The target is a pentapeptide repeat-containing protein from Bacteria candidate phyla.

Target sequence: MGNLRPEGFEGEDLRGRTMPEEMGISCFRDADMRETDWQNTTCNHVSIAGADLRGAKWDGCTFNLFCHSLDMDMWEAHYNTAGARFASRQEVEGFLSAIKSNEHDILPHLDFKECEGDVRNAKIDALCKALRLRIEP

Starting nanobody (VHH) sequence: QVQLQESGGGLVQAGGSLRLSCAGSGRTFSKYLAAWFRQAPGKEREFVSSIMWSGGNTVYRDSVKGRFTIARDNAANAVYLQMNSLKPEDTAVYYCAALEFRPFELYWGQGTQVTVSS

A model of the two together, with the target as the first chain:
């Protein structure tokens, strides 16, 4: 796939696309992004709110979540992810593993991949809730 | 609406430095993510750097990290890009951008030319 326009792709059909190696600012709100390939990408300020990400691949992706609080709550991260849809727990774990964040008070459980069993699952559940992600096949 | 005006571009020798400025007007910058993009002839506009208007969270594309520094001045309602150790491949029109998150909208300046000679 070629370059993406910086204005965004809200509501568009992007199924099967291979994402650019580096994205600075992009909006995919409510887009159909099934089967998209995000492997080895760097996403700096990307919104996937409401996007359908079933079948997406995340290995090697760096998804930077930034919270900003100037005149807004520190929950801006959820405006960039809320309602994003994944087919399974395994798929959402792929996305969560790609996340980098400098706001540990909001996303304290990004160390889940260093954990096993019930502790790992609880941290994943807390992250899904905080980011308002949907697991709906 | 926010209105953005870049300045500080010019011609510089490789290894040199320039400081770009982006002045905002029309709305308070304090609610926007400020960013620099650049576009070389025949290429797509690409992300260079961003800073939250709170000043604390900065991001750089890998190819400029360590050489470029983004900063903000709330009193001047301005954002700056300090560019050091410039290379010919940094030659481009540099655009200031402001991102509003709700709704997700980008506002662009008109651009300033940076030319780095060998």
């Amino acid at each position: 796939m070629g370059n993406l326009r910086p204005e965004g792709f809200e509501g568009e059909d992007l199924r099967g696309r291979t994402m650019p190696e580096e994205m600075g600012i992009s909006c995919f709100r409510d887009a159909d992004m099934r089967e998209t390939d995000w492997q080895n990408t760097t996403c700096n300020h990307v919104s996937i709110a409401g996007a359908d990400l079933r079948g997406a691949k995340w290995d090697g992706c760096t998804f930077n979540l930034f919270c900003h609080s100037l005149d807004m709550d520190m929950w801006e991260a959820h405006y960039n992810t809320a309602g994003a849809r994944f087919a399974s727990r395994q798929e959402v774990e792929g996305f969560l593993s790609a996340i980098k964040s400098n706001e540990h008070d909001i996303l304290p459980h990004l160390d889940f991949k260093e954990c096993e069993g019930d502790v790992r699952n609880a941290k994943i559940d807390a992250l899904c809730k905080a980011l308002r992600l949907r697991i709906e096949p | 609406q926010v209105q953005l005006q870049e300045s500080g571009g010019g011609l510089v020798q490789a290894g040199g430095s320039l400081r770009l400025s982006c002045a905002g007007s029309g709305r308070t910058f304090s609610k926007y993510l400020a960013a620099w993009f650049r576009q070389a002839p025949g290429k797509e506009r690409e992300f260079v750097s961003s800073i939250m208007w709170s000043g604390g969270n900065t991001v750089y594309r890998d190819s400029v990290k360590g050489r470029f520094t983004i900063a903000r001045d709330n009193a001047a309602n301005a954002v700056y890009l300090q560019m050091n150790s410039l290379k010919p491949e940094d030659t481009a029109v540099y655009y200031c951008a402001a991102l509003e998150f709700r709704p997700f909208e980008l506002y662009w300046g008109q651009g300033t030319q940076v030319t780095v000679s060998s």

All structures and effects on binding described here come from a computer model's assessment of the interface, not from measurement.

## Candidate 1

What does Leu33→Glu/Phe104→Tyr do for the starting nanobody? It is predicted to diminish binding. Originally, Leu33 in CDR1 rests against target His45, and Phe104 in CDR3 against target Ile25 and Cys27. Added polarity may suit these contacts poorly, but the model cannot place the variant reliably. The starting sequence remains the working design.

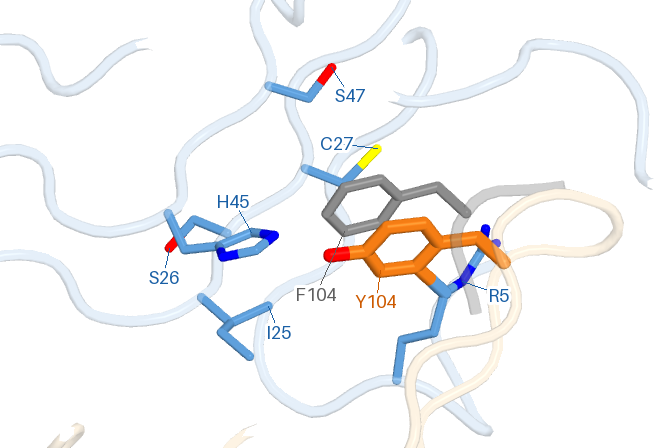
Phe104→Tyr near target Ile25, Cys27 and His45, with the old side chain gray, the new one orange and target residues blue. Throughout, dashed lines are the polar contacts of just the one model drawn; the text counts only contacts that most of the models share.

## Candidate 2

How does Leu33→Tyr/Leu106→Tyr fare? It comes out behind in the prediction and is dropped. The leucines touch target His45 and Pro6, respectively. Bulkier rings might crowd these sites, though there is no dependable structure to show it.

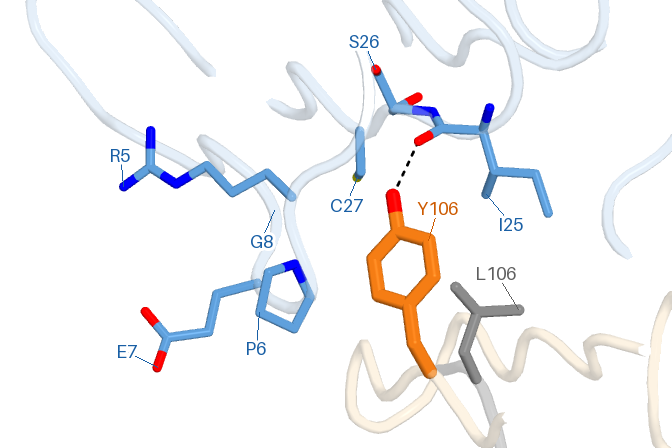
Leu106→Tyr beside target Pro6 and Ile25.

## Candidate 3

What follows from Phe101→Glu/Pro103→Ile in CDR3? The pair is predicted to boost binding. Phe101 simply lay against target His68; glutamate keeps that contact and adds a hydrogen bond. Pro103 had no consistent partner, whereas the Ile103 backbone hydrogen-bonds to target Arg29, perhaps because removing proline frees the loop.

Elsewhere, binder Trp53 gains contact with target His68 and Ser69, and binder Arg45 with target Pro6, while binder Phe47 and Leu106 let go of target Asn44 and Pro6, respectively. Both substitutions enter the working design.

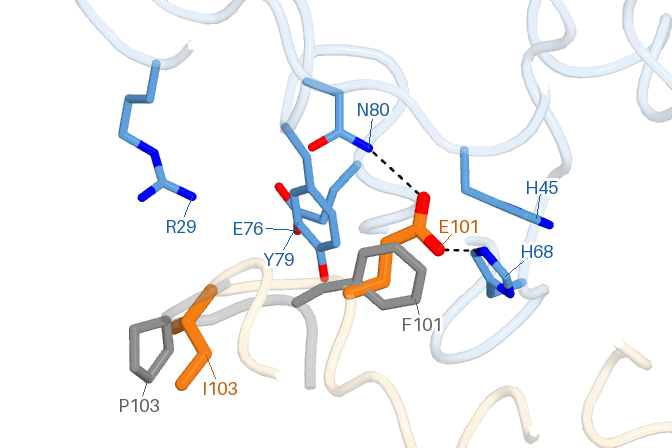
Phe101→Glu/Pro103→Ile with target Arg29 and His68.

## Candidate 4

What happens with Val59→Phe/Leu99→Phe? The prediction puts it behind the working design. Binder position 59 still touches target Asn44 and Phe66, and position 99 reaches target His45 as well as Ile25. However, the nanobody shifts, losing contacts at target His68, Ser69 and Tyr79. The larger rings may fit only at the expense of other sites.

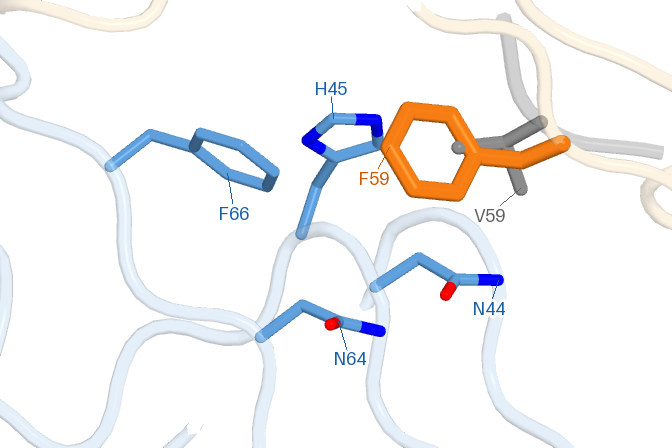
Val59→Phe next to target Asn44 and Phe66.

## Candidate 5

How does Leu33→Tyr/Trp53→Met compare? Binding is predicted to diminish. Tyr33 keeps leucine's contacts with target His45 and His68, but the nanobody moves. Trp53 in CDR2 covered target His68, Ser69 and Leu70, while Met53 holds no lasting contact. A flexible chain may be a poor replacement for a broad ring along this loop.

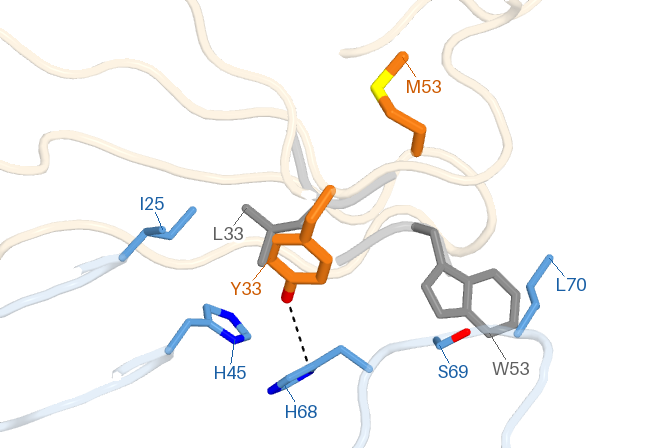
Leu33→Tyr/Trp53→Met with target His45, His68, Ser69 and Leu70.

## Candidate 6

Where does Ala35→Gln/Val59→His land? It comes out far behind in the prediction, with no reliable placement. Ala35 only grazed target Ile25, and Val59 sat against target Asn44 and Phe66. Larger, polar side chains may be hard to accommodate at either spot.

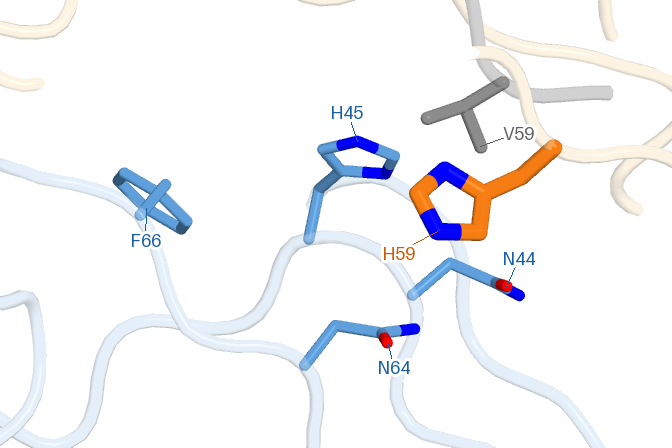
Val59→His near target Asn44, His45 and Phe66.

## Candidate 7

What is the effect of Met52→Ser/Arg102→Lys? This candidate comes out ahead in the prediction. Ser52 still touches target His68, and Lys102 stays against target Tyr79, though without arginine's hydrogen bond. Binder Trp53 gains a backbone-to-backbone hydrogen bond with target His68, and binder Glu101 now touches target Met72. The smaller serine plausibly lets the backbones approach, although neither substitution is tested alone. The working design takes both.

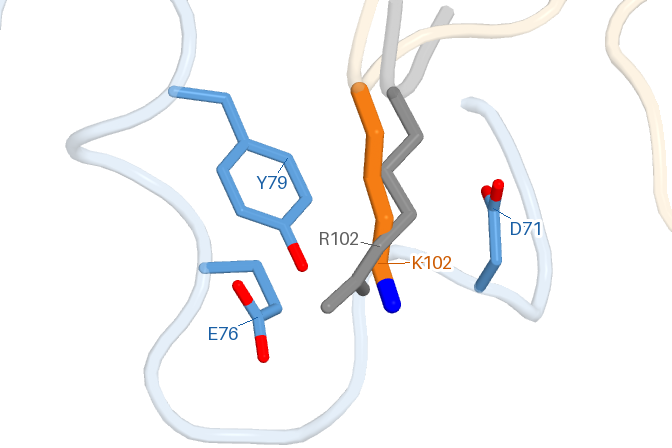
Arg102→Lys beside target Asp71, Glu76 and Tyr79.

## Candidate 8

What does Lys102→Pro/Leu106→Ile bring? It is predicted to diminish binding sharply. Lys102 lay against target Tyr79 and Leu106 against target Ile25; the variant's contacts are too uncertain to read. Proline restricts the backbone and isoleucine branches close to it, so either could distort CDR3.

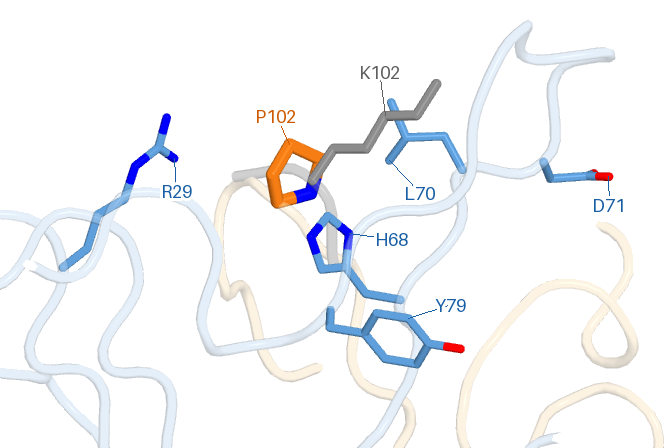
Lys102→Pro with target Asp71 and Tyr79.

## Candidate 9

How does the nanobody respond to Val59→Asn/Leu106→Met? It falls far behind in the prediction and finds no convincing position on the target. Val59 met target Asn44, and Leu106 target Ile25. Trading branched hydrophobic groups for a polar amide and a flexible chain may loosen both contacts.

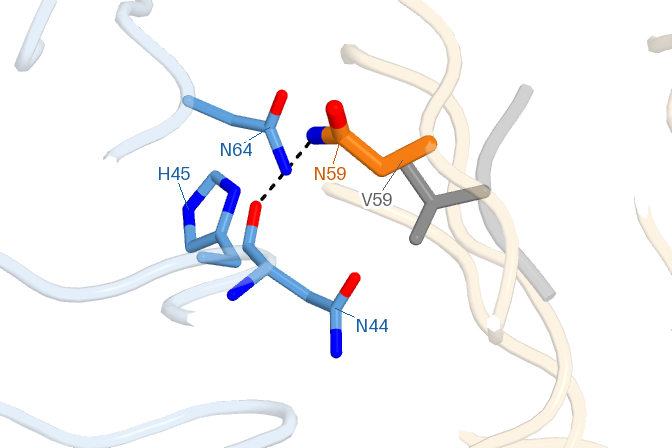
Val59→Asn near target Asn44, His45 and Asn64.

## Candidate 10

What comes of Phe104→Tyr/Leu106→Ile? Predicted binding diminishes. Ile106 keeps the contact with target Ile25. Phe104 nestles against the target strands Ile25–Cys27 and His45–Ser47, as well as Asn80. Tyrosine adds hydrogen bonds to the backbone of target Ser26 and His45 but gives up Val46 and Asn80.

Binder Glu101 also trades its hydrogen bond to target Asn80 for one to the Ser69 backbone, and binder Phe47 leaves target Ile25. The new bonds may not repay the lost packing and the cost of burying a hydroxyl.

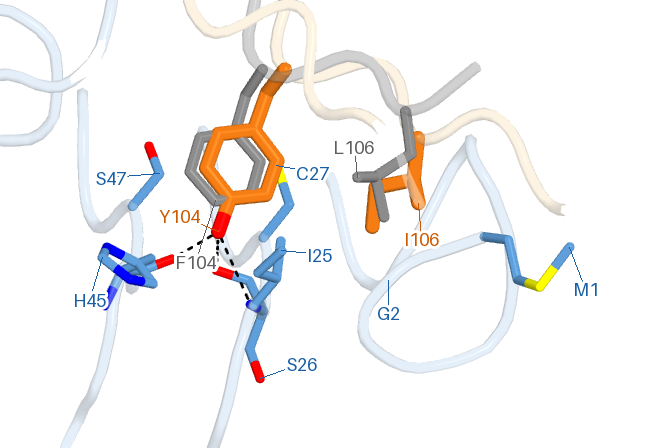
Phe104→Tyr/Leu106→Ile among target Ile25, Ser26, Cys27 and His45.

## Candidate 11

What about Ser52→Pro/Phe104→Tyr? The prediction places it far behind. Tyr104 again bonds to the backbone of target Ser26 and His45 while packing less widely. Pro52 loses serine's contact with target His68, and the backbone hydrogen bonds from binder Lys31 to target Leu70 and from binder Trp53 to target His68 disappear. Proline may bend CDR2 out of register with this target loop.

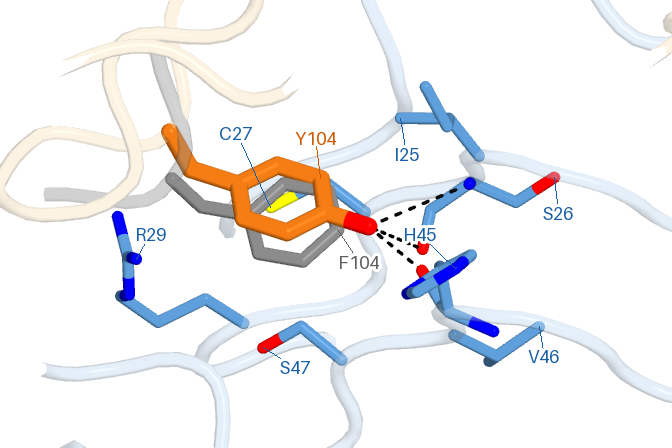
Phe104→Tyr with target Ser26, His45 and Val46.

## Candidate 12

How does Ile103→Asp/Phe104→His turn out? It is predicted to diminish binding greatly. Although opposite in charge to target Arg29, Asp103 only brushes it, and the backbone hydrogen bond is gone. His104 bonds to the backbone of target His45 but no longer lies against Ile25, Val46 or Asn80, and binder Ser52 loses target His68. A smaller, polar ring probably covers the strands less well.

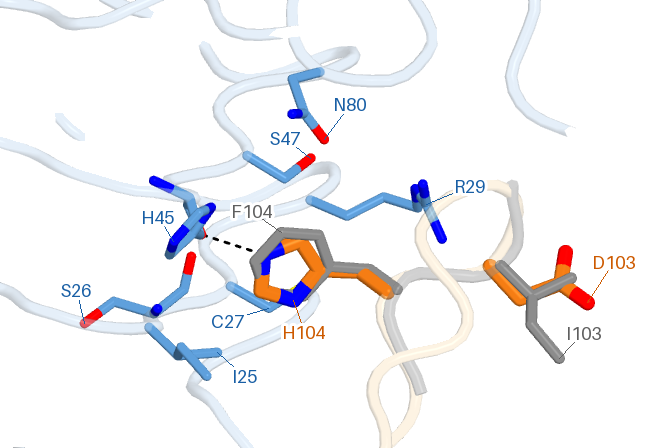
Ile103→Asp/Phe104→His near target Ile25, Arg29 and His45.

## Candidate 13

What results from Leu33→Tyr/Trp53→Lys? The pair ends up far behind in the prediction, without a trustworthy complex. Leu33 touched target His45 and His68 and hydrogen-bonded through its backbone to Ser69, while Trp53 lay along target His68–Leu70. Extra bulk at one position and a flexible, charged chain at the other may disrupt this patch.

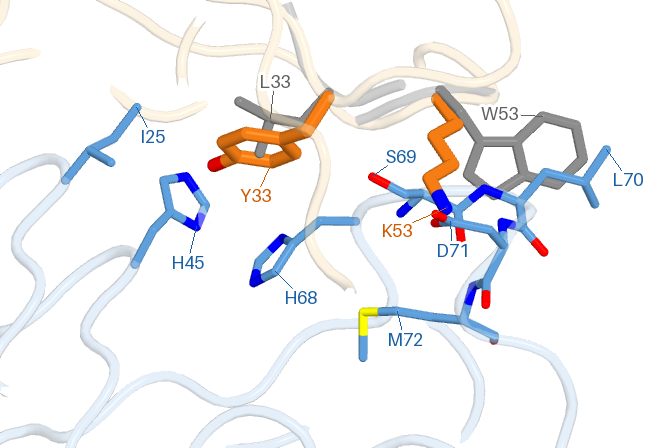
Leu33→Tyr/Trp53→Lys, laid onto the earlier design's pose, with target His45, His68, Ser69 and Leu70.

## Candidate 14

Where does Asn57→Tyr/Phe104→Tyr stand? It comes out behind in the prediction. Tyr57 touches target Phe66, as asparagine did, and Tyr104 again exchanges packing for hydrogen bonds to the target backbone. Binder Trp53 loses its backbone bond to target His68, and binder Glu101 its contact with target Met72. Tyr104 has now lost ground with several different partners, which casts suspicion on it without isolating its effect.

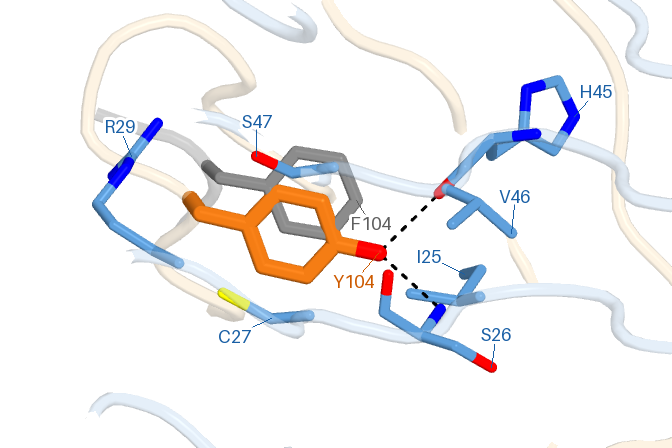
Phe104→Tyr against target Ile25, Ser26, Cys27 and Ser47.

## Candidate 15

What changes with Tyr32→Ser/Ser50→Asp? Binding is predicted to diminish steeply. Tyr32 only skimmed target His68, Ser69 and Asp71, and Ser50 target His45. These light contacts do not explain so large an effect, and the variant cannot be placed with confidence. A buried charge or lost support for CDR1 is a possible cause.

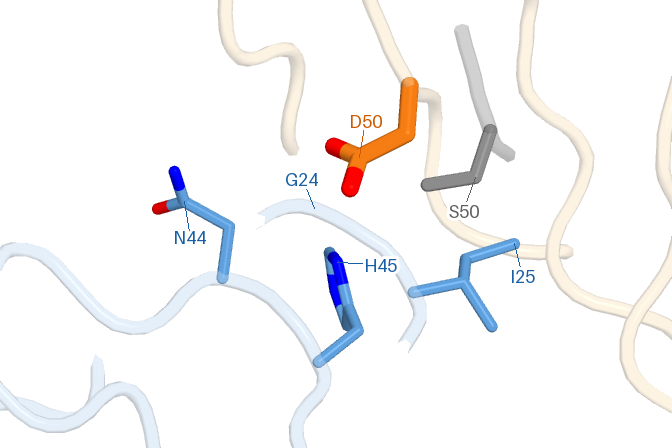
Ser50→Asp beside target Asn44 and His45.

## Candidate 16

How does Leu99→Thr/Leu106→Ile perform? It trails far behind in the prediction, and its position on the target is unresolved. Leu99 lightly touched target Ile25 and Ser69, while Leu106 rested on Ile25. Both replacements branch next to the backbone, which may reshape CDR3 and weaken its hydrophobic cover of target Ile25.

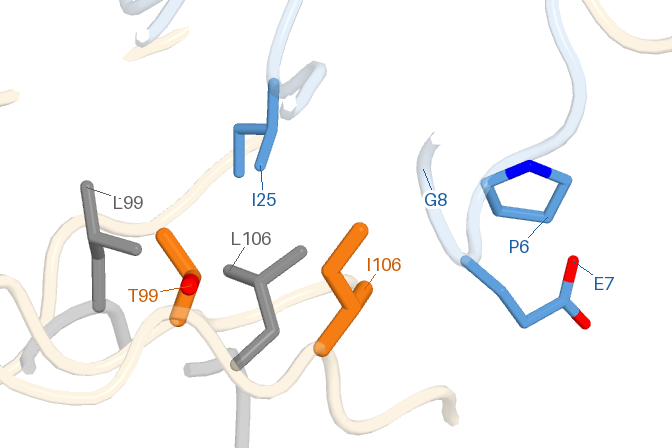
Leu99→Thr/Leu106→Ile near target Pro6 and Ile25.

## Candidate 17

What does Ser54→Asp/Glu100→Asp do? It is predicted to boost binding, and both substitutions are kept. Neither position holds a lasting target contact before or after, so the effect is probably indirect, perhaps through loop shape. Binder Glu101 gains hydrogen bonds to the backbone of target His68 and Ser69 while losing the one to Asn80. Binder Asn57 moves from target Phe66 to His68.

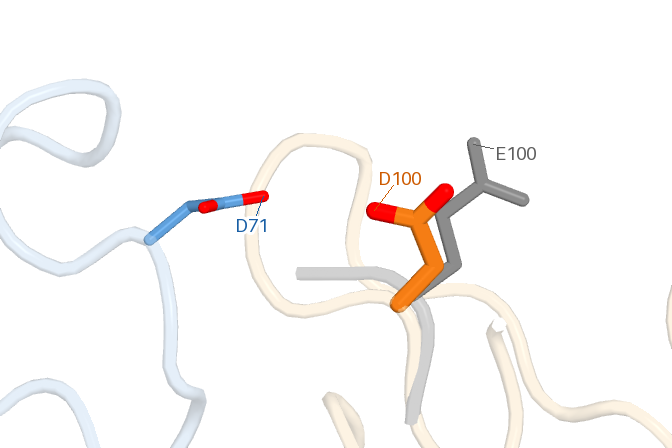
Glu100→Asp with target Asp71.

## The final design and what the target favors

Candidate 17 is the best overall, carrying Met52→Ser/Ser54→Asp/Glu100→Asp/Phe101→Glu/Arg102→Lys/Pro103→Ile. It comes out far ahead of the start in the prediction, with moderate confidence in its modelled interface.

Final sequence: QVQLQESGGGLVQAGGSLRLSCAGSGRTFSKYLAAWFRQAPGKEREFVSSISWDGGNTVYRDSVKGRFTIARDNAANAVYLQMNSLKPEDTAVYYCAALDEKIFELYWGQGTQVTVSS

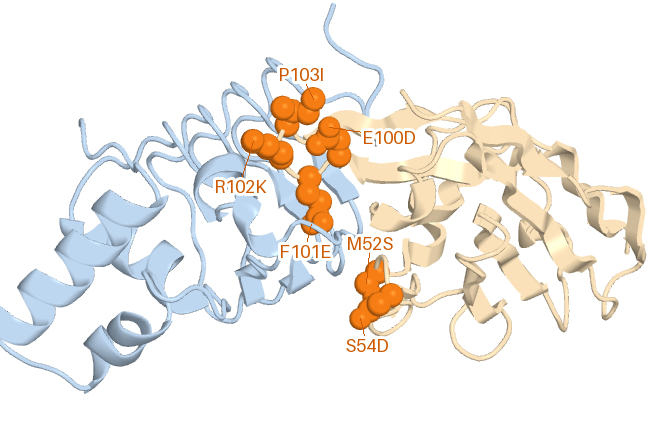
The whole final complex, with the target pale blue, the binder pale orange and side chains that differ from the start as orange spheres.

The predictions favor a binder that combines hydrophobic packing with hydrogen bonds to the target's His68–Leu70 loop. Binder Phe104 covers the target strands around Ile25 and His45, while binder Phe37, Phe47, Leu99, Leu106 and Trp108 gather around target Ile25 and Pro6. Along the loop, the favored binder has leucine at 33, a small serine at 52, a broad tryptophan at 53 and a hydrogen-bonding glutamate at 101, with the backbones of Lys31 and Trp53 pairing with the target's. Binder Val59 meets target Asn44, Lys102 rests on target Tyr79, and the Ile103 backbone reaches target Arg29. Aspartates at binder positions 54 and 100 may help indirectly.

Because substitutions come in pairs, preferences at single positions remain inferences. The predictions argue against polar rings at binder position 104, proline at 52 or 102, flexible chains in place of Trp53, and the replacements tried for Leu33, Val59, Leu99 and Leu106. They favor added hydrogen bonds where the main hydrophobic packing is preserved.